# Substitutions in a minibinder against flagellar protein FlbD

The starting design, a 94-residue minibinder, lay along a helical face of FlbD from Actinomycetota. Its third strand ran beside target Gln45 to Val60, and the following loop and first helix reached target Ser63 to Asp67. Its second helix stretched from Trp74, against target Val19 to Val22, to Phe89 and Asp92, beside target Arg66.

Target sequence: MIIVHRLKGEQFFLNADLVESVESTPDTVVTLVDGRRMVVSDTPQEIAQRVVEFRAAILVSASQLRDEHGGSVVSLRPDDGFAP

Starting binder: SSSNRTRLRLRLRITDDDILRITFDVSGESEEGEFEVDIPLSELSPSVRRRIREILRENDGGTYEEEIEGENMWDALNEAFRVLERLLFGDDDQ

Backbone model:
Amino acid sequence: MIIVHRLKGEQFFLNADLVESVESTPDTVVTLVDGRRMVVSDTPQEIAQRVVEFRAAILVSASQLRDEHGGSVVSLRPDDGFAP
Amino acid sequence: SSSNRTRLRLRLRITDDDILRITFDVSGESEEGEFEVDIPLSELSPSVRRRIREILRENDGGTYEEEIEGENMWDALNEAFRVLERLLFGDDDQ
């Protein structure tokens, strides 16, 4: 989840995985994968930085889960073709 | 030669304080931006730390760099994270 702000400054939590595009014309408009659009006061650059930070945190978590299952049974993914 | 598409330069390096610094430098005709995340190596698993050091050792100056093209900034960022996943995890699982 990332934080964005409505034009009045109210905080809103947005699922970064649902963002399809972010445009500035002249307000910032976030378009979601289901076609919904919302107007926010954050710049496209600010939103991009938060998305980058969110996705990087997922990499950190994946790194730790990988070592817990280092060649053993992996319960994180549905395609566990690797057997112990 | 010139391109109308968005370009992203992905850079990875380890700082003197053992922090993995990942930089995303986006440029294009209508969009630009520079984004950065710092991940302490201590937050990464030993196997991932070793892979990062291997990748960086194979690159002169200790910086991995790749140029990515996309239709826009968001497409390029998505592709950059696919590259990162492949660098850190993908080849070990195959």

All structures and binding effects here were computed, not measured. Every substitution was made in the binder, on the best design so far, called the parent sequence.

## Round 1: Glu36 to Pro, Pro46 to Phe

Predicted affinity after these substitutions stood about level with the parent sequence, which was kept. Position 36 hydrogen-bonded to target Gln49 through its backbone, and proline preserved that bond. Position 46 only grazed target Asp67 either way.

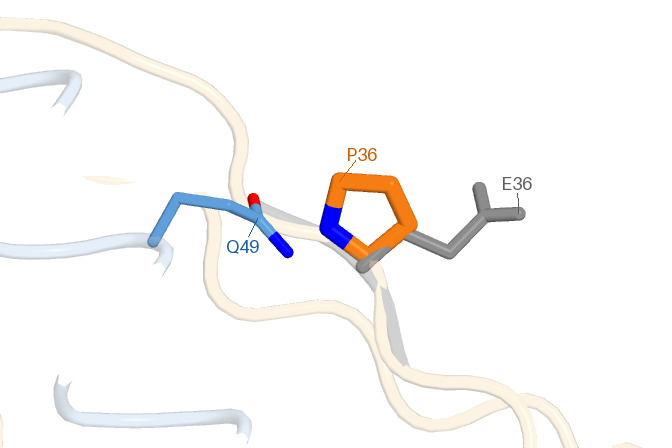
Glu36 to Pro beside target Gln49, with the old side chain gray, the new one orange and the target blue. The close-ups each come from a single predicted structure, whose polar contacts are dashed; the description keeps to bonds found in a majority of the models.

## Round 2: Asn78 to Asp, Asp92 to Leu

The computed verdict for binding was essentially no change, so neither was retained. Position 78 turned its hydrogen bond with target Arg55 into a salt bridge, while position 92 lost its bridge to target Arg66. The effects may have cancelled.

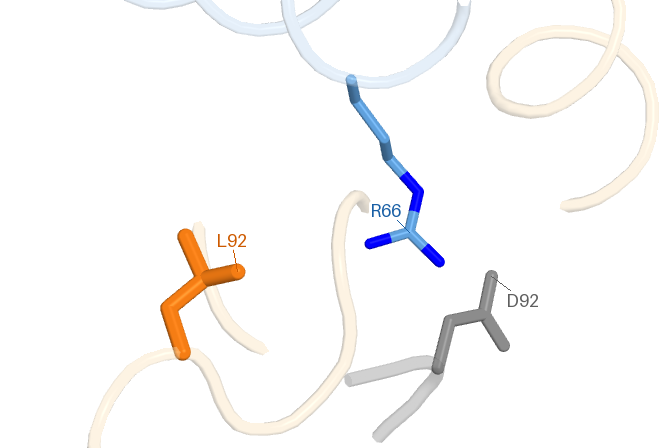
Asp92 to Leu near target Arg66, with the old binder overlaid on the new pose.

## Round 3: Phe81 to Val, Leu84 to Pro

Introducing this pair left predicted affinity about the same, and the parent sequence stayed. The smaller Val81 still met target Arg55 but lost Val52 and Leu59, while Pro84 kept touching target Leu59. New packing by binder Phe35 and Leu77 may have compensated.

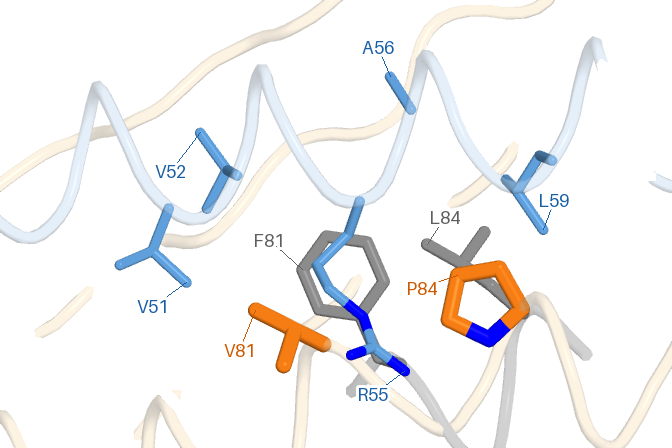
Phe81 to Val and Leu84 to Pro near target Val52, Arg55 and Leu59.

## Round 4: Phe35 to Leu, Glu36 to Arg, Leu44 to Phe

With these in place, the binder roughly matched the parent sequence in predicted binding and did not replace it. Leu35 traded target Gln45 for Val52, Arg36 kept the backbone bond, and Phe44 covered target Val60 as leucine had.

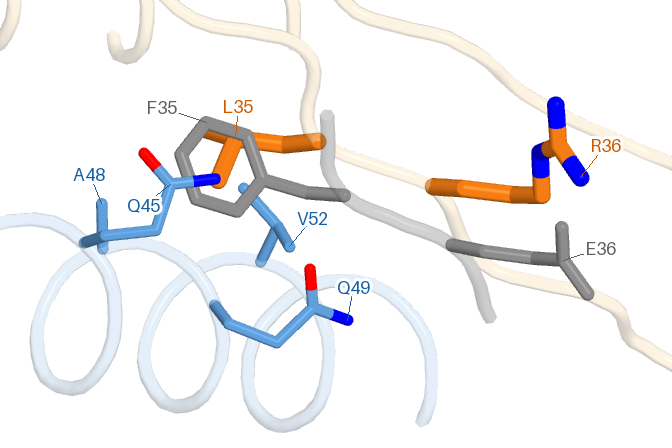
Phe35 to Leu and Glu36 to Arg near target Gln45, Ala48, Gln49 and Val52.

## Round 5: Phe24 to Gly, Val37 to Leu, Leu84 to Lys, Asp92 to Glu

Modelled binding moved sharply downward, and the set was discarded. No reliable pose emerged, so the new contacts were unknown. Removing Phe24 from target Val52, or putting a charge beside target Leu59, could have disrupted hydrophobic packing.

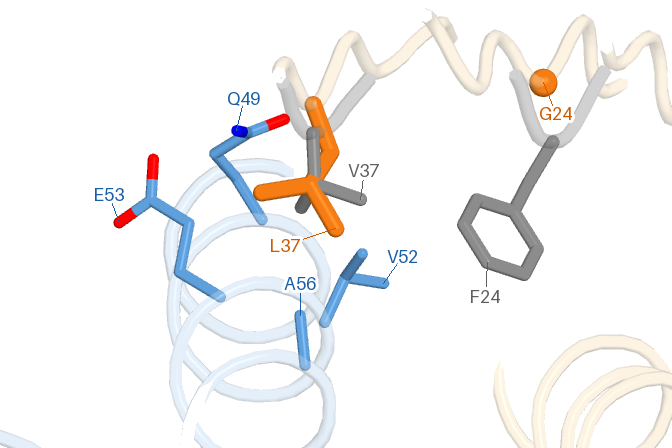
Val37 to Leu and Phe24 to Gly near target Val52, Glu53 and Ala56.

## Round 6: Phe35 to Tyr, Leu77 to Met

These substitutions were predicted to leave binding about unchanged and were not kept. Tyr35 preserved the phenylalanine's contacts, and both new side chains reached target Val52. Extra coverage there apparently added little.

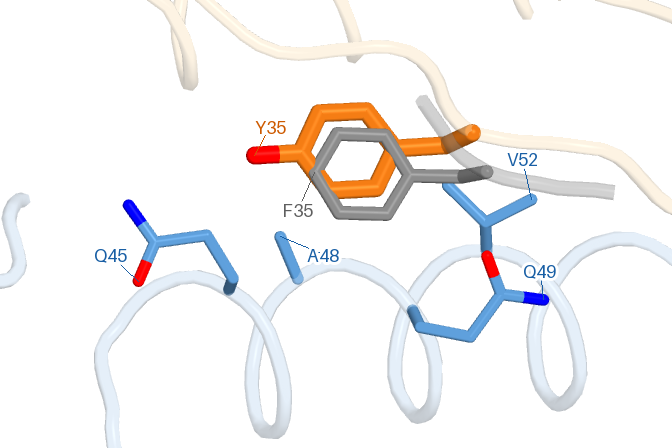
Phe35 to Tyr near target Gln45, Ala48, Gln49 and Val52.

## Round 7: Glu36 to Arg, Trp74 to Met

Predicted affinity stood above that of the parent sequence, and both were carried forward. Met74 gave up target Ile47 and Ala48, kept Val19, Ser21, Val22 and Val51, and added Glu20. A flexible side chain may have fitted this patch better than a rigid ring. Arg36 kept the same backbone bond, although its contribution was not tested separately.

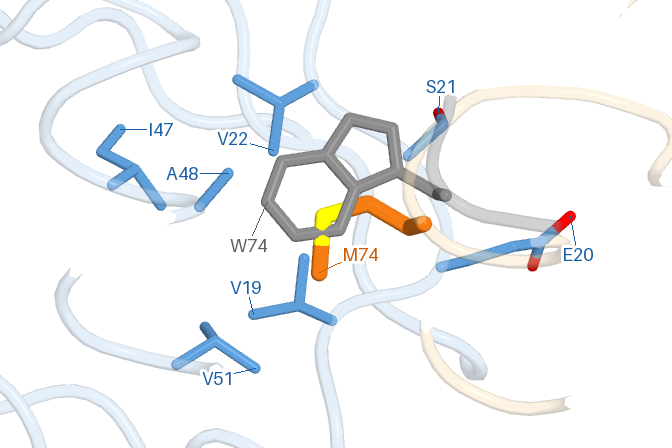
Trp74 to Met beside target Val19 to Val22, Ile47, Ala48 and Val51.

## Round 8: Arg36 to Asn, Leu84 to Asn

The predicted verdict was no real change, leaving the parent sequence in place. The backbone bond to target Gln49 survived another side chain. Asn84 largely withdrew from target Leu59, but binder Leu88 made contact there, possibly filling in.

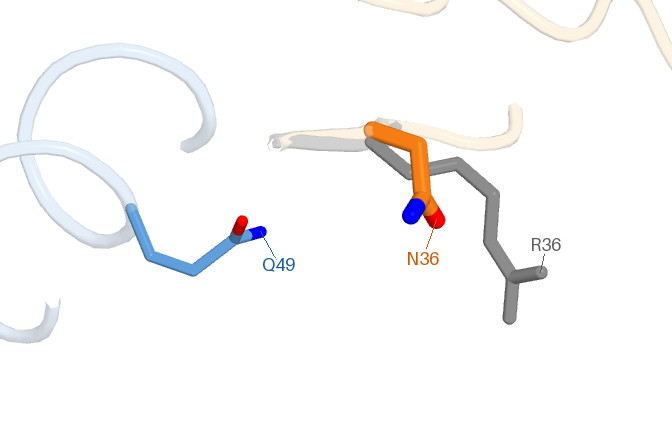
Arg36 to Asn beside target Gln49.

## Round 9: Arg13 to Glu, Val48 to Phe, Asn72 to Asp, Met74 to Trp

Introducing these lowered predicted affinity, and they were dropped. Trp74 regained its old contacts but lost target Glu20, and Asp72 put a negative charge near that glutamate. Either could have hurt, despite Phe48 newly reaching target Leu59. Position 13 made no lasting contact.

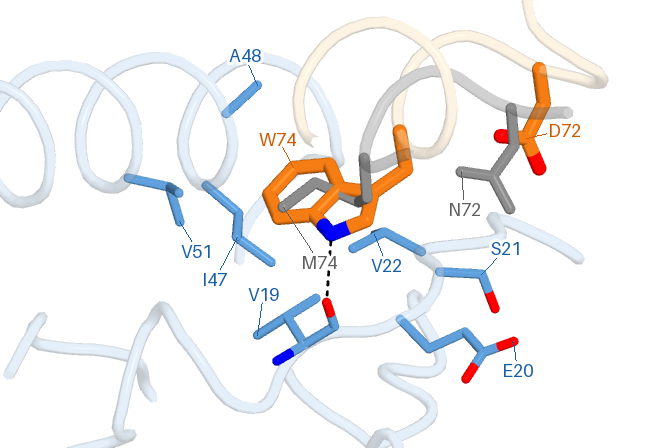
Met74 to Trp and Asn72 to Asp near target Val19 to Val22.

## Round 10: Leu44 to Phe, Leu77 to Tyr, Asn78 to Gln, Phe81 to Val

This binder was predicted to underperform the parent sequence by far and was set aside. Gln78 lost the hydrogen bond to target Arg55, and Val81 lost target Val52, Ala56 and Leu59. Since Phe44 and Val81 had appeared in neutral rounds, suspicion fell on Gln78, the bulky Tyr77 against target Ala48 and Val52, or the combination.

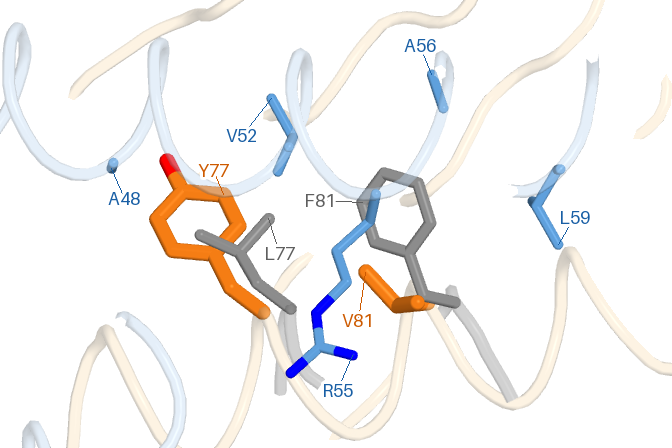
Phe81 to Val and Leu77 to Tyr near target Ala48, Val52, Arg55 and Leu59.

## Round 11: Ser45 to His, Ser47 to Lys, Met74 to Trp

Computed binding moved downward, so the parent sequence stayed. His45 still bonded to target Asp67 but lost the bond to target Ser63's backbone, and Lys47 left Asp67 altogether. Trp74 kept target Glu20 this time, so losing that contact could not explain both declines involving tryptophan.

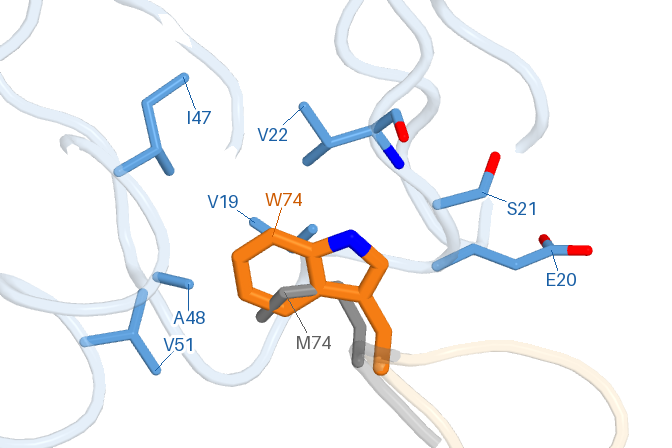
Met74 to Trp beside target Val19 to Val22 and Val51.

## Round 12: Val37 to Ala, Glu43 to Thr, Met73 to Tyr, Gly90 to Ala

This set was predicted to weaken binding and was not retained. Ala37 lost most packing against target Val52, Glu53 and Ala56. Tyr73 added target Val22 and a bond to target Pro44's backbone, but its bulk may have shifted neighbouring Met74, which lost target Glu20. Contacts at positions 43 and 90 were unchanged.

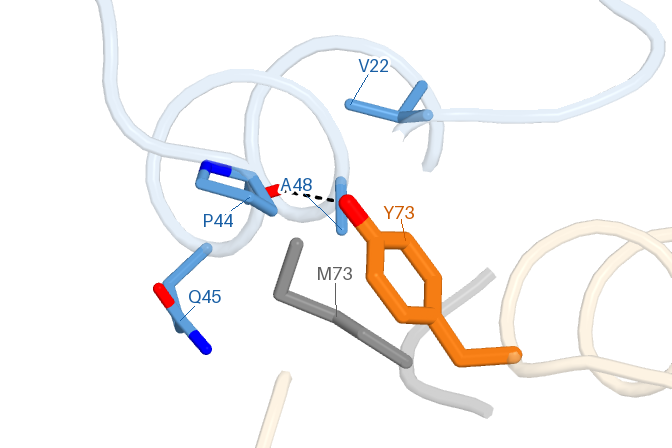
Met73 to Tyr near target Val22, Pro44 and Ala48.

## Round 13: Phe24 to Leu, Glu32 to Ala, Met73 to Phe

Predicted affinity stood far below that of the parent sequence, which remained. Leu24 still touched target Val52, but Ala32 lost the backbone bond to target Gln45, and Phe73 lost target Pro44. A ring at 73 was again a possible culprit.

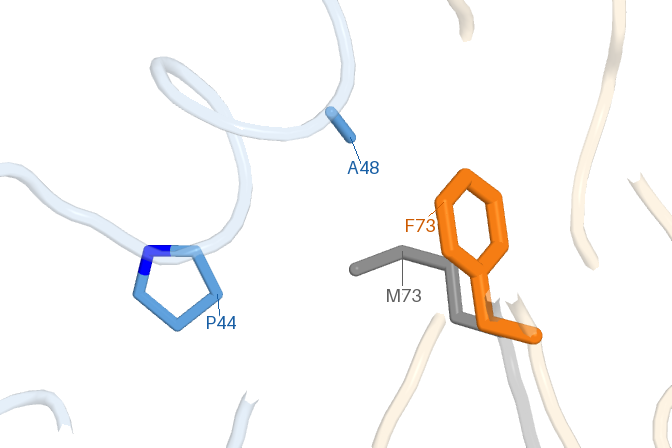
Met73 to Phe near target Pro44 and Ala48.

## Round 14: Gly33 to Met, Val37 to Ala, Glu43 to Gln

The computed verdict was improved binding, and this became the parent sequence. Met33 packed against target Gln45 where glycine had offered nothing, and binder Glu34 gained a backbone bond to it. Gln43 kept the backbone bond to target Gln64. Ala37 again shed packing, suggesting it had not been the main problem in round 12.

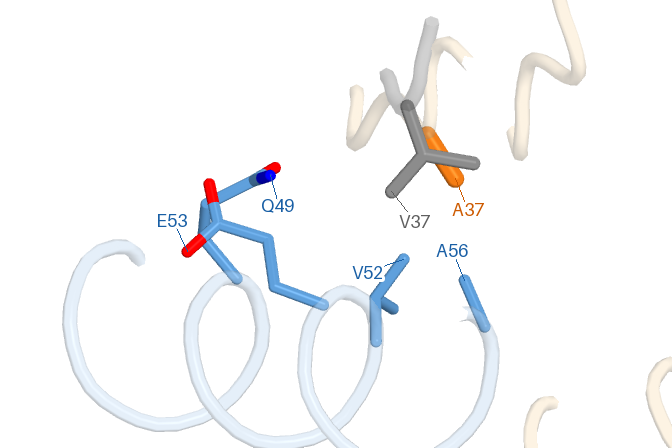
Val37 to Ala near target Val52, Glu53 and Ala56.

## Round 15: Phe35 to Leu, Ile39 to Leu, Gln43 to Lys, Glu71 to Arg

Introducing these raised predicted affinity, and all were carried forward. Arg71 formed a salt bridge with target Glu20, replacing a like charge that had made no steady contact, and binder Asn72 bonded to that glutamate's backbone. Leu39 added target Ala56, Leu35 released target Gln45, and Lys43 kept its backbone bond. The bridge was a plausible contributor, though not isolated.

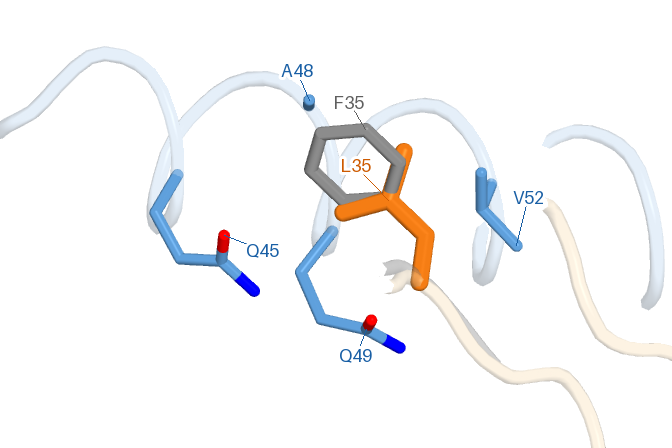
Phe35 to Leu near target Gln45, Ala48, Gln49 and Val52.

## Round 16: Leu35 to Pro, Arg36 to Lys, Ser47 to Gly

With these in place, predicted binding about matched the parent sequence, which was kept. Positions 35 and 36 held their contacts. Gly47 lost the hydrogen bonds to target Asp67, suggesting they were dispensable while binder Ser45 remained.

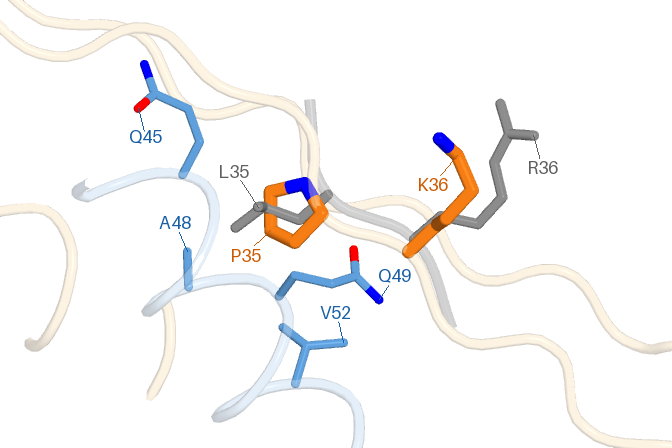
Leu35 to Pro and Arg36 to Lys near target Ala48, Gln49 and Val52.

## Round 17: Ser45 to Ile, Ser47 to Thr, Phe81 to Val, Asp93 to Glu

Modelled binding moved steeply downward, and the set was dropped. Ile45, lacking a hydroxyl, only packed against target Ser63, Gln64 and Asp67, and Thr47 lost its bonds too. Glu93 lost a salt bridge to target Arg66, while Val81 again covered less. The losses probably compounded.

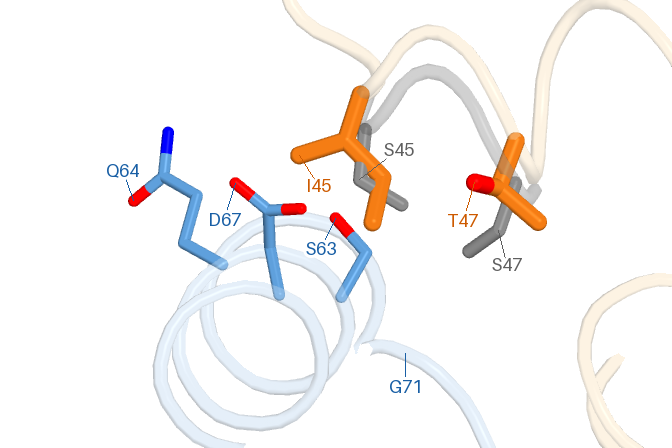
Ser45 to Ile and Ser47 to Thr near target Ser63, Gln64 and Asp67.

## Round 18: Ser47 to Arg, Met74 to Asn, Phe89 to Gln

These were predicted to weaken binding greatly and were discarded. Polar Asn74 and Gln89 abandoned most of the packing at both ends of the second helix, the likeliest cause, and binder Arg71 lost its bridge. Arg47 paired with target Asp67 but sat near the like-charged target Arg66.

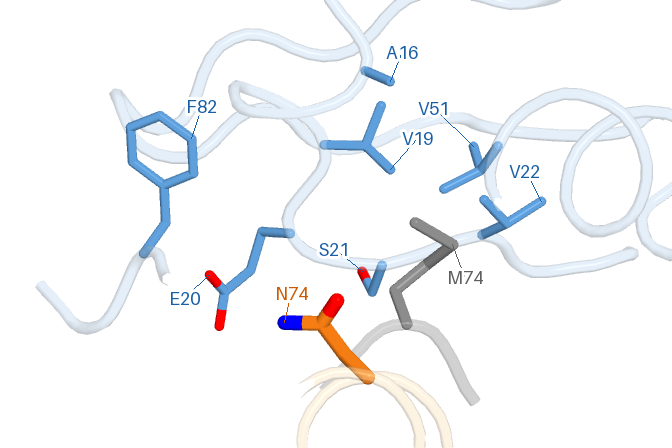
Met74 to Asn near target Val19 to Val22 and Val51.

## Round 19: Arg71 to Gln, Met73 to His, Leu77 to Tyr, Asn78 to Lys

Predicted affinity stood far below that of the parent sequence, so none was kept. Gln71 lost the bridge to target Glu20, and His73 left target Val22 and Ala48. Lys78 swapped target Arg55 for Val19's backbone, perhaps through charge repulsion. Tyr77 packed as in round 10.

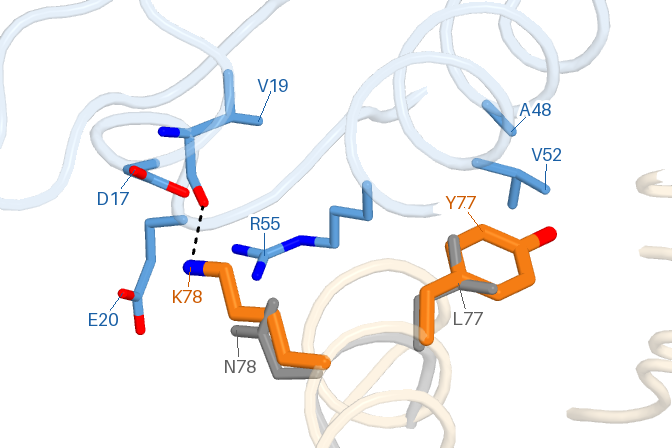
Asn78 to Lys and Leu77 to Tyr near target Val19, Ala48, Val52 and Arg55.

## What the predictions favored against FlbD

The best design came from round 15 and included the gains of rounds 7 and 14. It was predicted to bind far better than the start, with a confidently modelled interface.

Final binder: SSSNRTRLRLRLRITDDDILRITFDVSGESEEMELRADLPLSKLSPSVRRRIREILRENDGGTYEEEIEGRNMMDALNEAFRVLERLLFGDDDQ

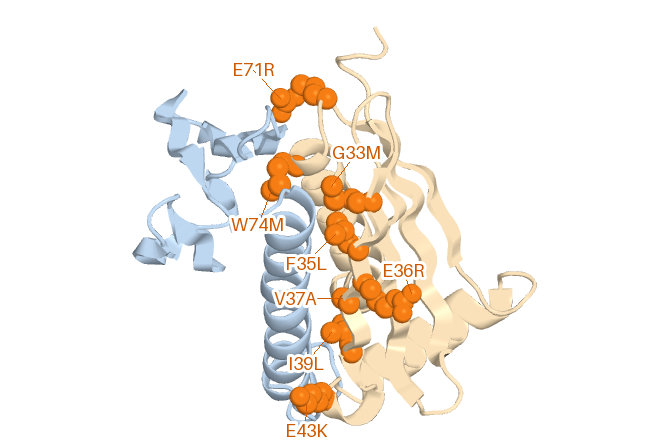
The final complex, with the target pale blue, the binder pale orange and changed side chains as orange spheres.

The predictions favored hydrophobic cover along the target helix: binder Phe24, Leu35 and Phe81 over Val52, Leu39 and Leu44 over Val60, and Phe89 against Ala62 to Arg66. They also favored flexible methionines at binder 33, 73 and 74, around target Pro44, Gln45 and the Val19 to Val22 stretch.

The preferred polar partners were binder Arg71 for target Glu20, Asn78 (or Asp) for Arg55, a small Ser45 for Ser63 and Asp67, and an aspartate near Arg66. Binder positions 36 and 43 bonded through the backbone and accepted varied side chains.

Designs with predicted losses suggested avoiding rings at binder 73, tyrosine at 77, long polar residues at 78, bulk at 45, polar residues at 74 and 89, and replacement of Phe24. Because substitutions always came in groups, each preference remained an inference.